The target is the circadian clock protein KaiB from a Chitinophagaceae bacterium.

Target sequence: MKKKDSDSSSSPVPPPGSARLVLKLYITGSSLNSMRSISNLREICEEHFPGRYSLQVIDVYQQPEVASKEQIVALPLLIKKSPGAERRLIGDMSDRAKVLHVLST

Starting nanobody, numbered sequentially along the chain: EVQLVESGGGLVQPGGSLRLSCAASGFNLQFFLMSWVRQAPGKGLEWVSYISPSGSIINYADSVKGRFTISRDNSKNTLYLQMNSLRAEDTASYYCAREEIVNNYKYVWGQGTLVTVSS

Modelled complex:
Amino acid sequence: MKKKDSDSSSSPVPPPGSARLVLKLYITGSSLNSMRSISNLREICEEHFPGRYSLQVIDVYQQPEVASKEQIVALPLLIKKSPGAERRLIGDMSDRAKVLHVLST
Amino acid sequence: EVQLVESGGGLVQPGGSLRLSCAASGFNLQFFLMSWVRQAPGKGLEWVSYISPSGSIINYADSVKGRFTISRDNSKNTLYLQMNSLRAEDTASYYCAREEIVNNYKYVWGQGTLVTVSS
């Protein structure tokens, strides 16, 4: 069985049995809170989950239909899709402990 | 408009050093993970290094580890690559890259700067 090498950073694929975080971050264009949420989340993920996450950033101004589909009421919004139960966090991701709690559960 | 302008390339002998710069305009560098990539003549793109927004997390491709040093000066909106102990296989066009905000698997690139390592 062929192992998948899917990241763009030359990092190795995750070890067997390790769950890969699947994250979506919904933002509003280039607003300050949007930019902070991207940078804060990227920093936390690179520190704690190097090579073990995927992050999709979705600009609601460019894809407005996602707001109703995901029932988004405030932005920026982090959604951890997997592993485990789906978890959500609103804000600029500046509270590292709260972000790590969401990502770890 | 977002622009990235690389500079500092040139012709250098094996074992030599070059320092590349990447001047960013149209966006605030401090919010982005930044990368260096290279393309040798007739080859595909090869990832070289990246640095986290704060500069606290840094990674290198195995082929350059110990010889290249990525850094950033967010107050000058500038990314750097110090290249030491250069080898013929380092010959490439070098690009700094920023991930596109709305598609993290694409990059915004500069024009590139050519590095030629030849005796």
């Amino acid at each position: 069985m062929k192992k998948k090498d899917s990241d763009s950073s030359s990092s190795p694929v995750p070890p067997p049995g390790s769950a890969r975080l699947v994250l979506k971050l919904y933002i509003t264009g280039s607003s300050l809170n949007s930019m902070r949420s991207i940078s804060n989340l990227r920093e936390i993920c690179e520190e704690h989950f190097p090579g073990r996450y995927s992050l999709q950033v979705i600009d609601v101004y460019q894809q407005p239909e996602v707001a109703s589909k995901e029932q988004i009421v405030a932005l920026p919004l982090l959604i951890k899709k997997s592993p485990g139960a789906e978890r959500r966090l609103i804000g600029d991701m500046s509270d590292r402990a709260k972000v790590l709690h969401v990502l770890s559960t | 408009e977002v622009q990235l302008v690389e500079s500092g390339g040139g012709l250098v002998q094996p074992g030599g050093s070059l320092r590349l710069s990447c001047a960013a305009s149209g966006f605030n560098l401090q919010f982005f993970l930044m990368s260096w990539v290279r393309q040798a003549p007739g080859k595909g793109l090869e990832w070289v290094s990246y640095i986290s927004p704060s500069g606290s997390i840094i990674n290198y491709a195995d082929s350059v580890k110990g010889r290249f040093t990525i850094s950033r000066d967010n107050s000058k909106n500038t990314l750097y690559l110090q290249m030491n102990s250069l080898r013929a296989e380092d010959t490439a066009s070098y690009y700094c890259a920023r991930e596109e905000i709305v598609n993290n698997y694409k990059y915004v690139w500069g024009q590139g700067t050519l590095v030629t390592v030849s005796s």

All structures and binding outcomes here are computer predictions, not measurements.

## Trial 1: L33K

The binder's L33, in CDR1, packed against the target's helical residues R42 and E46. Mutating it to lysine was predicted to diminish binding sharply, and no reliable pose emerged. Lysine might have paired with E46, but its charge was probably unwelcome beside R42.

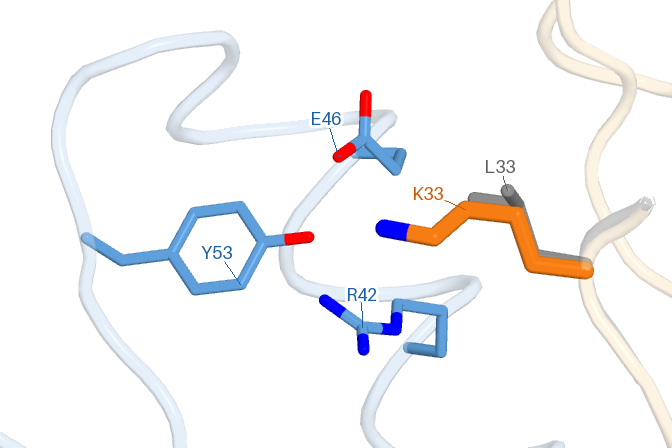
L33K overlaid on the earlier pose near target R42 and E46, with the old side chain gray, the new one orange and target residues blue. Throughout, dashed lines are the polar contacts of just the one model drawn; the text goes by what most predictions agree on, which may be fewer bonds.

## Trial 2: I57V and I101L

The binder's I57, in CDR2, lay against target E46 and E47, and its I101, in CDR3, against target M35. With both mutations, the nanobody was expected to be a stronger binder and became the best design so far. Valine kept the same partners, while leucine reached target I38 as well as M35. That extra hydrophobic packing may have helped, though neither mutation was tested alone.

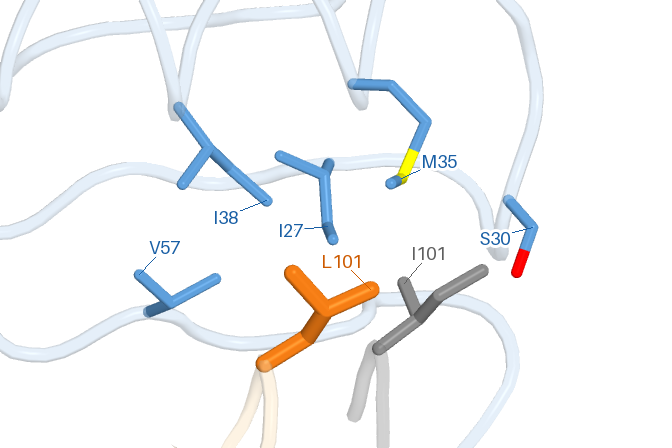
I101L with target I27, M35, I38 and V57.

## Trial 3: P53W

P53, in the binder's CDR2, rested on target S39. Tryptophan here was predicted to weaken binding greatly. The complex could not be modelled with confidence, perhaps because the large ring did not fit so close to the helix.

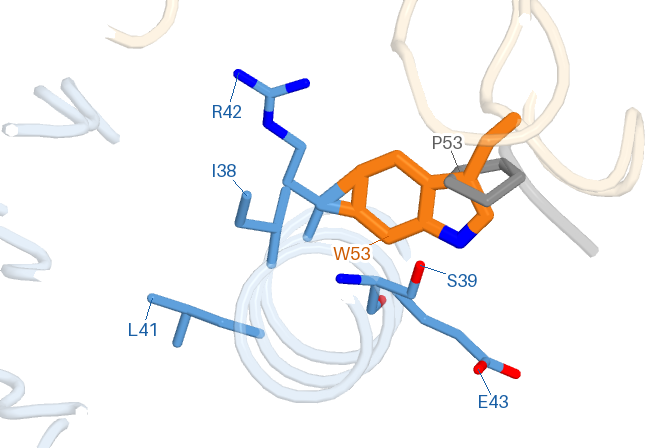
P53W with target S39, R42 and E43.

## Trial 4: Y50P and Y107I

The binder's Y50 hydrogen-bonded to target E46 and packed against it and P14. Its Y107, in CDR3, lay on target V13 and hydrogen-bonded to that residue's backbone. The pair of mutations was predicted to diminish binding severely and left no dependable pose. Both hydroxyls were gone, and proline may have distorted the strand leading into the CDR2 loop.

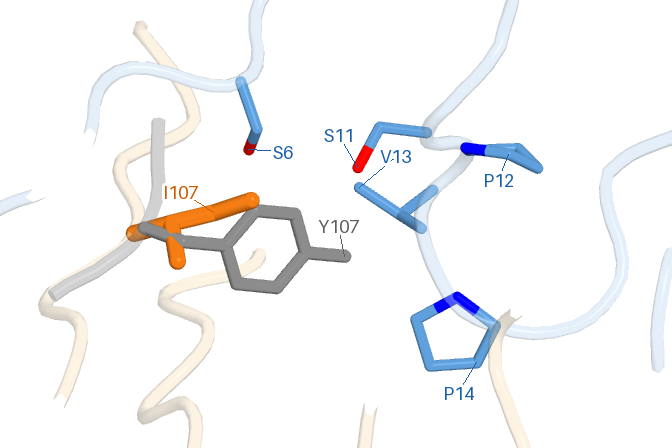
Y107I overlaid on the earlier pose near target P12, V13 and P14.

## Trial 5: Y105P

In CDR3, the binder's Y105 touched target V13. Proline in its place was predicted to boost binding, and this became the best design so far.

P105 made no lasting contact, but the pose shifted. The binder's L101 left target M35 and I38 for target V57, and its L33 lost target E46. Binder V102 met target I27, and binder N103 formed a backbone-to-backbone hydrogen bond with target V57. Proline probably acted indirectly, shaping CDR3 to lie along the target's strand.

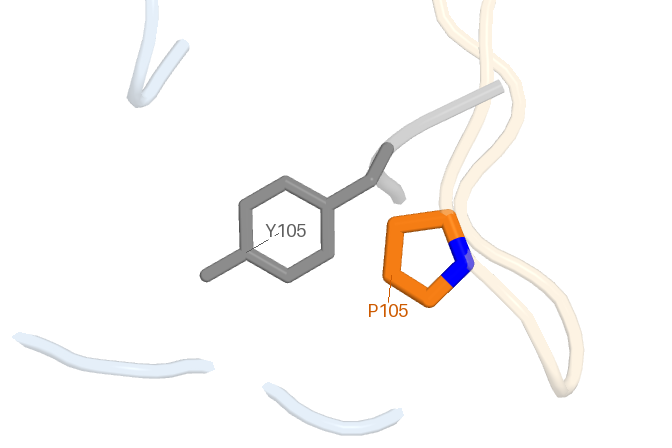
Y105P with the old binder overlaid on the new pose and no target residue near enough to draw.

## Trial 6: L33F

The binder's L33 now touched only target R42. The phenylalanine variant was expected to be a much weaker binder. Its ring reached both R42 and E46, but the pose moved. Despite some new contacts, binder Y50 lost its packing on E46, and binder L101 and V102 came away from target V57 and I27. The local gain seemed to cost packing elsewhere.

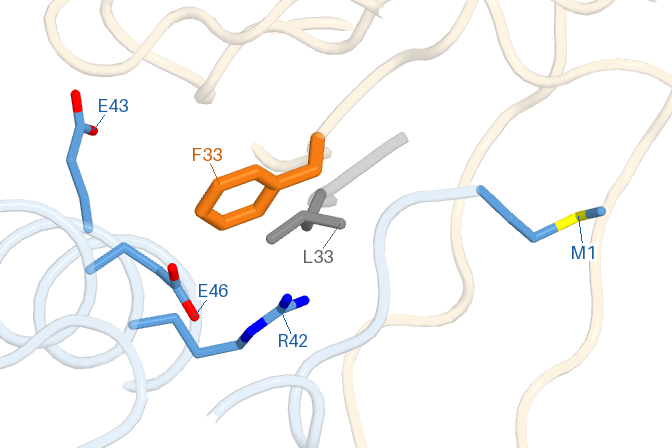
L33F with target R42, E43 and E46.

## Trial 7: S56G, L101I and Y107L

The binder's S56 hydrogen-bonded to target E43, its L101 packed on target V57, and its Y107 grazed target M1. Together, these mutations were predicted to weaken binding. In a shifted pose, G56 bonded to E43 through its backbone, I101 kept the same partner, and L107 had no consistent contact. Such similar contacts did not explain the decline.

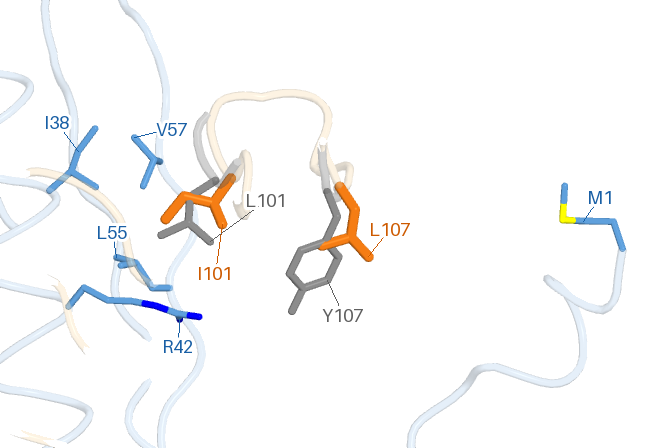
L101I and Y107L with target M1, I38, R42 and V57.

## Trial 8: F31L, P53Y and N103Q

The binder's F31, in CDR1, covered target L32, M35, R36 and S39, and its P53 also touched S39. Binder N103 hydrogen-bonded to target Q62, Q63 and the backbone of V57. Mutating all three was predicted to diminish binding drastically, with no trustworthy pose. Lost aromatic packing, crowding at position 53 or an overlong amide could each have contributed.

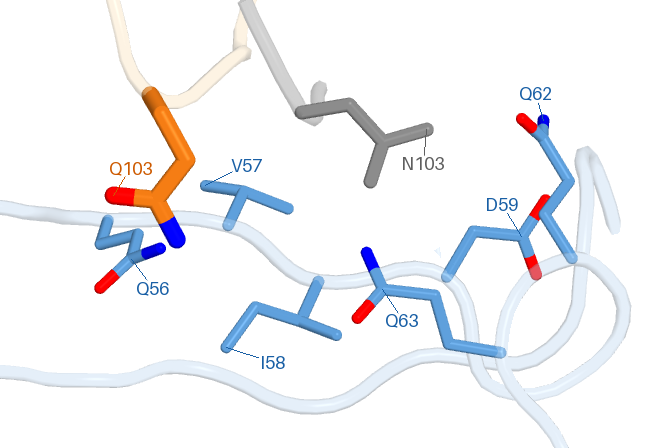
N103Q overlaid on the earlier pose near target V57, Q62 and Q63.

## Trial 9: P53S

Here the binder's P53, which sat against target S39, became serine. Binding was predicted to weaken substantially, even though S53 hydrogen-bonded to target S39 and E43 in a shifted pose. Since both a small polar residue and large aromatics had fared poorly, proline's compact ring and backbone rigidity probably mattered more than added hydrogen bonds.

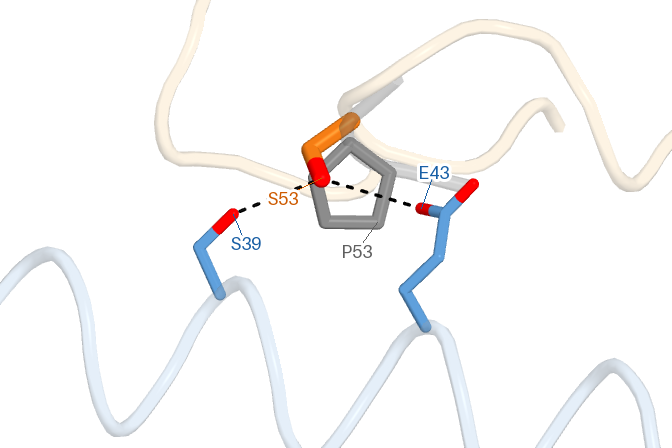
P53S with target S39 and E43.

## Trial 10: L33F, S56G and K106S

The binder's L33 packed on target R42, its S56 hydrogen-bonded to target E43, and its K106, in CDR3, had no regular partner. This combination was expected to give a far weaker binder. F33 spread over R42, E43 and E46, G56 only brushed E43, and S106 stayed unengaged. The pose moved and lost the same packing at binder Y50, L101 and V102 as in trial 6, a plausible cause.

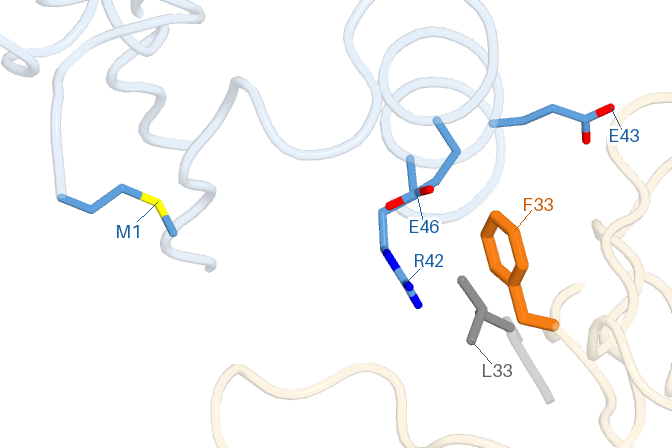
L33F with target R42, E43 and E46.

## Trial 11: Y50D

The binder's Y50 both packed against target E46 and hydrogen-bonded to it. Aspartate was predicted to diminish binding markedly. It formed a salt bridge with target K3 but put a negative charge close to E46, and CDR3 lost its packing on target I27 and its backbone bond to target V57. Repulsion and the missing tyrosine probably outweighed the new ion pair.

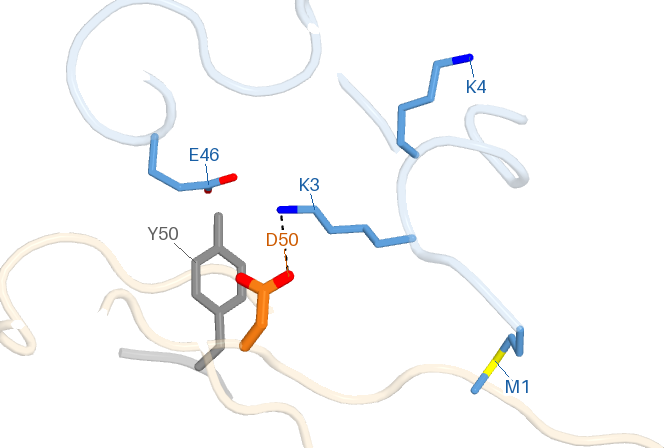
Y50D with target K3 and E46.

## Trial 12: S52K

S52, in the binder's CDR2, hydrogen-bonded to target E43. With lysine there, the nanobody was expected to be a much weaker binder, and its placement was uncertain. The charge complemented glutamate, but the long side chain probably could not fit where serine did.

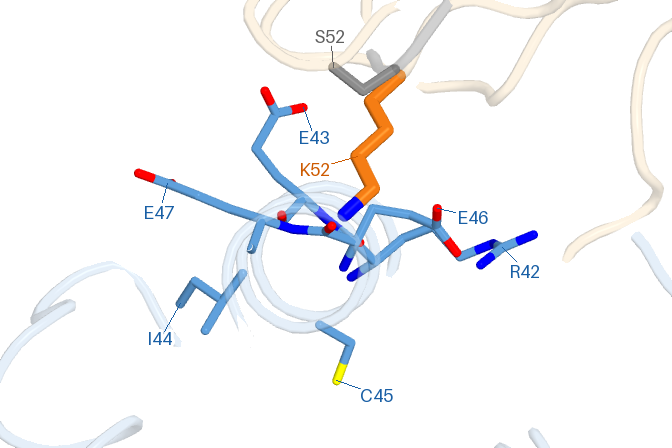
S52K overlaid on the earlier pose near target E43, E46 and E47.

## Trial 13: V57T, L101I and P105W

The binder's V57 packed on target E46 and E47, its L101 touched the target's own V57, and its P105 had no stable contact. The three mutations were predicted to weaken binding considerably. As the pose shifted, T57 lost E47, I101 added target I38, and binder W109 met target K4, while W105 found no steady partner. Losing proline's hold on the loop may have hurt, but its effect was not isolated.

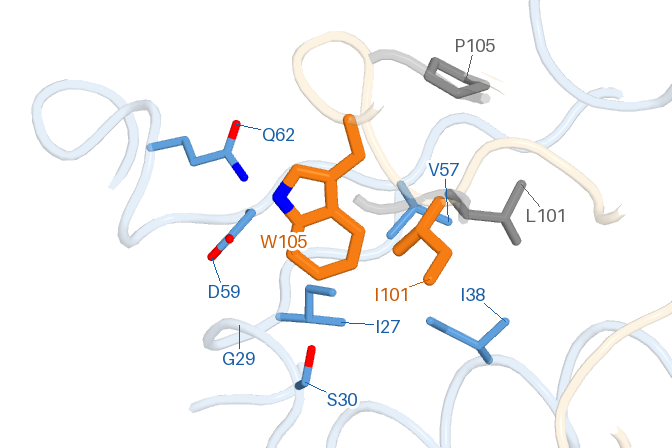
L101I and P105W with target I27, I38, V57 and Q62.

## Trial 14: F32L, S56E and V57T

The binder's F32 lay on target M35, its S56 bonded to target E43, and its V57 packed on target E46 and E47. This set was predicted to diminish binding steeply and yielded no credible pose. Adding glutamate beside an acidic patch was a likely problem, though the other mutations may have shared the blame.

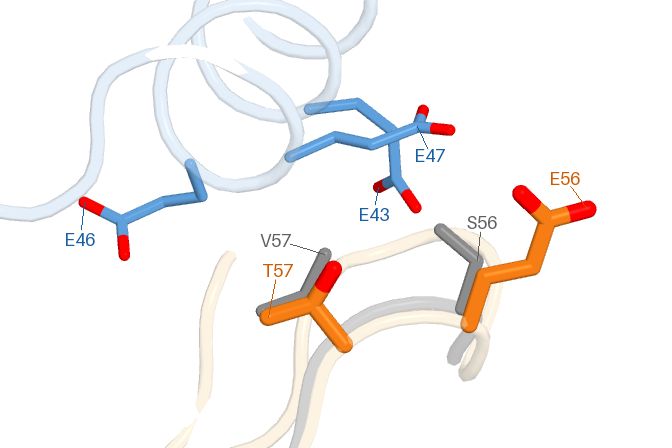
V57T and S56E overlaid on the earlier pose near target E43, E46 and E47.

## Trial 15: F31I

The binder's F31 spanned target L32, M35, R36 and S39. Isoleucine alone was predicted to weaken binding greatly, and no convincing pose was found. As with the leucine in trial 8, an aliphatic side chain probably could not replace a broad, flat ring on this helix.

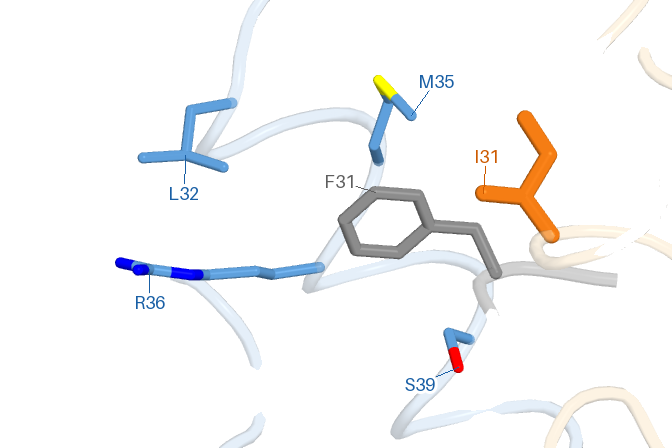
F31I with target L32, M35, R36 and S39.

## Trial 16: L33F, S56G and N104G

The binder's L33 touched target R42, its S56 hydrogen-bonded to target E43, and its N104, in CDR3, had no persistent contact. These mutations were predicted to strengthen binding, and all three were carried into the best design so far.

F33 covered R42, E43 and E46, G56 skimmed E43, and G104 remained unengaged. In the shifted pose, binder S52 and P53 packed on E43 and binder L101 gained R42. Binder P53, V57 and V102 lost target S39, E46 and I27, respectively.

Unlike in trials 6 and 10, the packing of binder Y50 on E46 and of binder L101 on target V57 survived. Glycine at 104 may have let CDR3 accommodate the new ring, though this variant also differed from trial 10 in keeping K106.

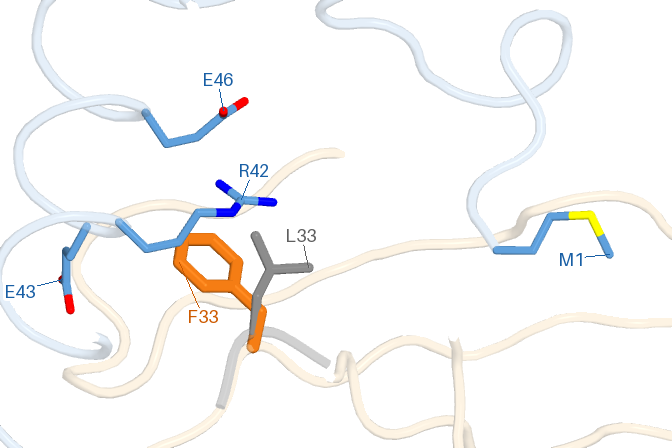
L33F with target R42, E43 and E46.

## Trial 17: F33W

The binder's F33 lay across target R42, E43 and E46. Enlarging it to tryptophan was expected to make a far weaker binder, and no well-defined pose resulted. The double ring was probably too big for a site where even phenylalanine depended on its surroundings.

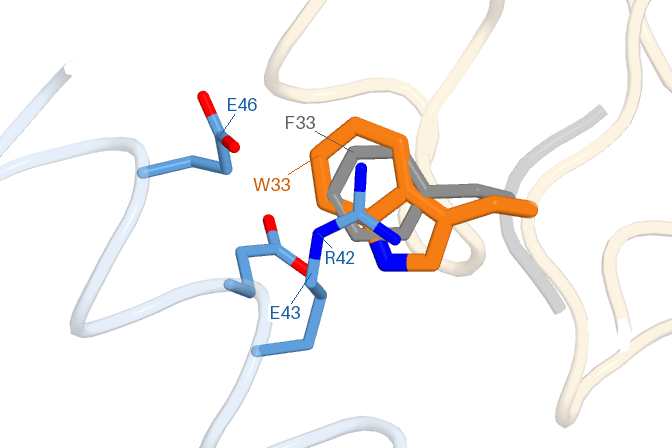
F33W with target R42, E43 and E46.

## What the target wants

The best design overall came from trial 16. It carried L33F, S56G, I57V, I101L, N104G and Y105P, had a confidently modelled interface, and was predicted to bind far more strongly than the starting nanobody.

Final sequence: EVQLVESGGGLVQPGGSLRLSCAASGFNLQFFFMSWVRQAPGKGLEWVSYISPSGGVINYADSVKGRFTISRDNSKNTLYLQMNSLRAEDTASYYCAREELVNGPKYVWGQGTLVTVSS

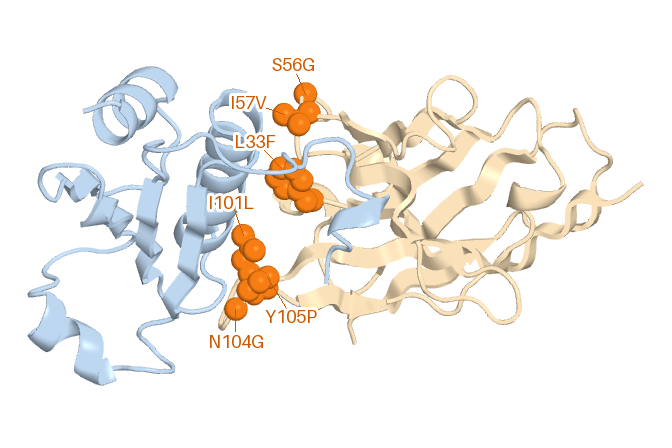
The final complex, with the target pale blue, the binder pale orange and side chains that differ from the start as orange spheres.

The predictions favored aromatic cover along the target's helix, with binder F31 over L32, M35, R36 and S39, and binder F32 on M35. Phenylalanine at binder position 33 suited target R42, E43 and E46, but only in the design that also had G56 and G104.

At the helix's acidic end, they favored neutral hydrogen bonding: binder S52 and S54 to target E43, and binder Y50 to target E46. Compact binder P53 and V57 packed on E43 and E47. Binder E99, never varied, formed a salt bridge with target R42.

In CDR3, the favored design placed hydrophobic L101 against target R42 and V57, and polar N103 at target Q62. G104 and P105 probably served to shape the loop.

The predictions argued against aliphatic replacements for binder F31, lysine or tryptophan at 33, loss of the tyrosine at 50 or the proline at 53, and lysine at 52. Acidic residues facing the target's glutamates also fared poorly. A new contact was no guarantee of better predicted binding, especially when it displaced existing ones.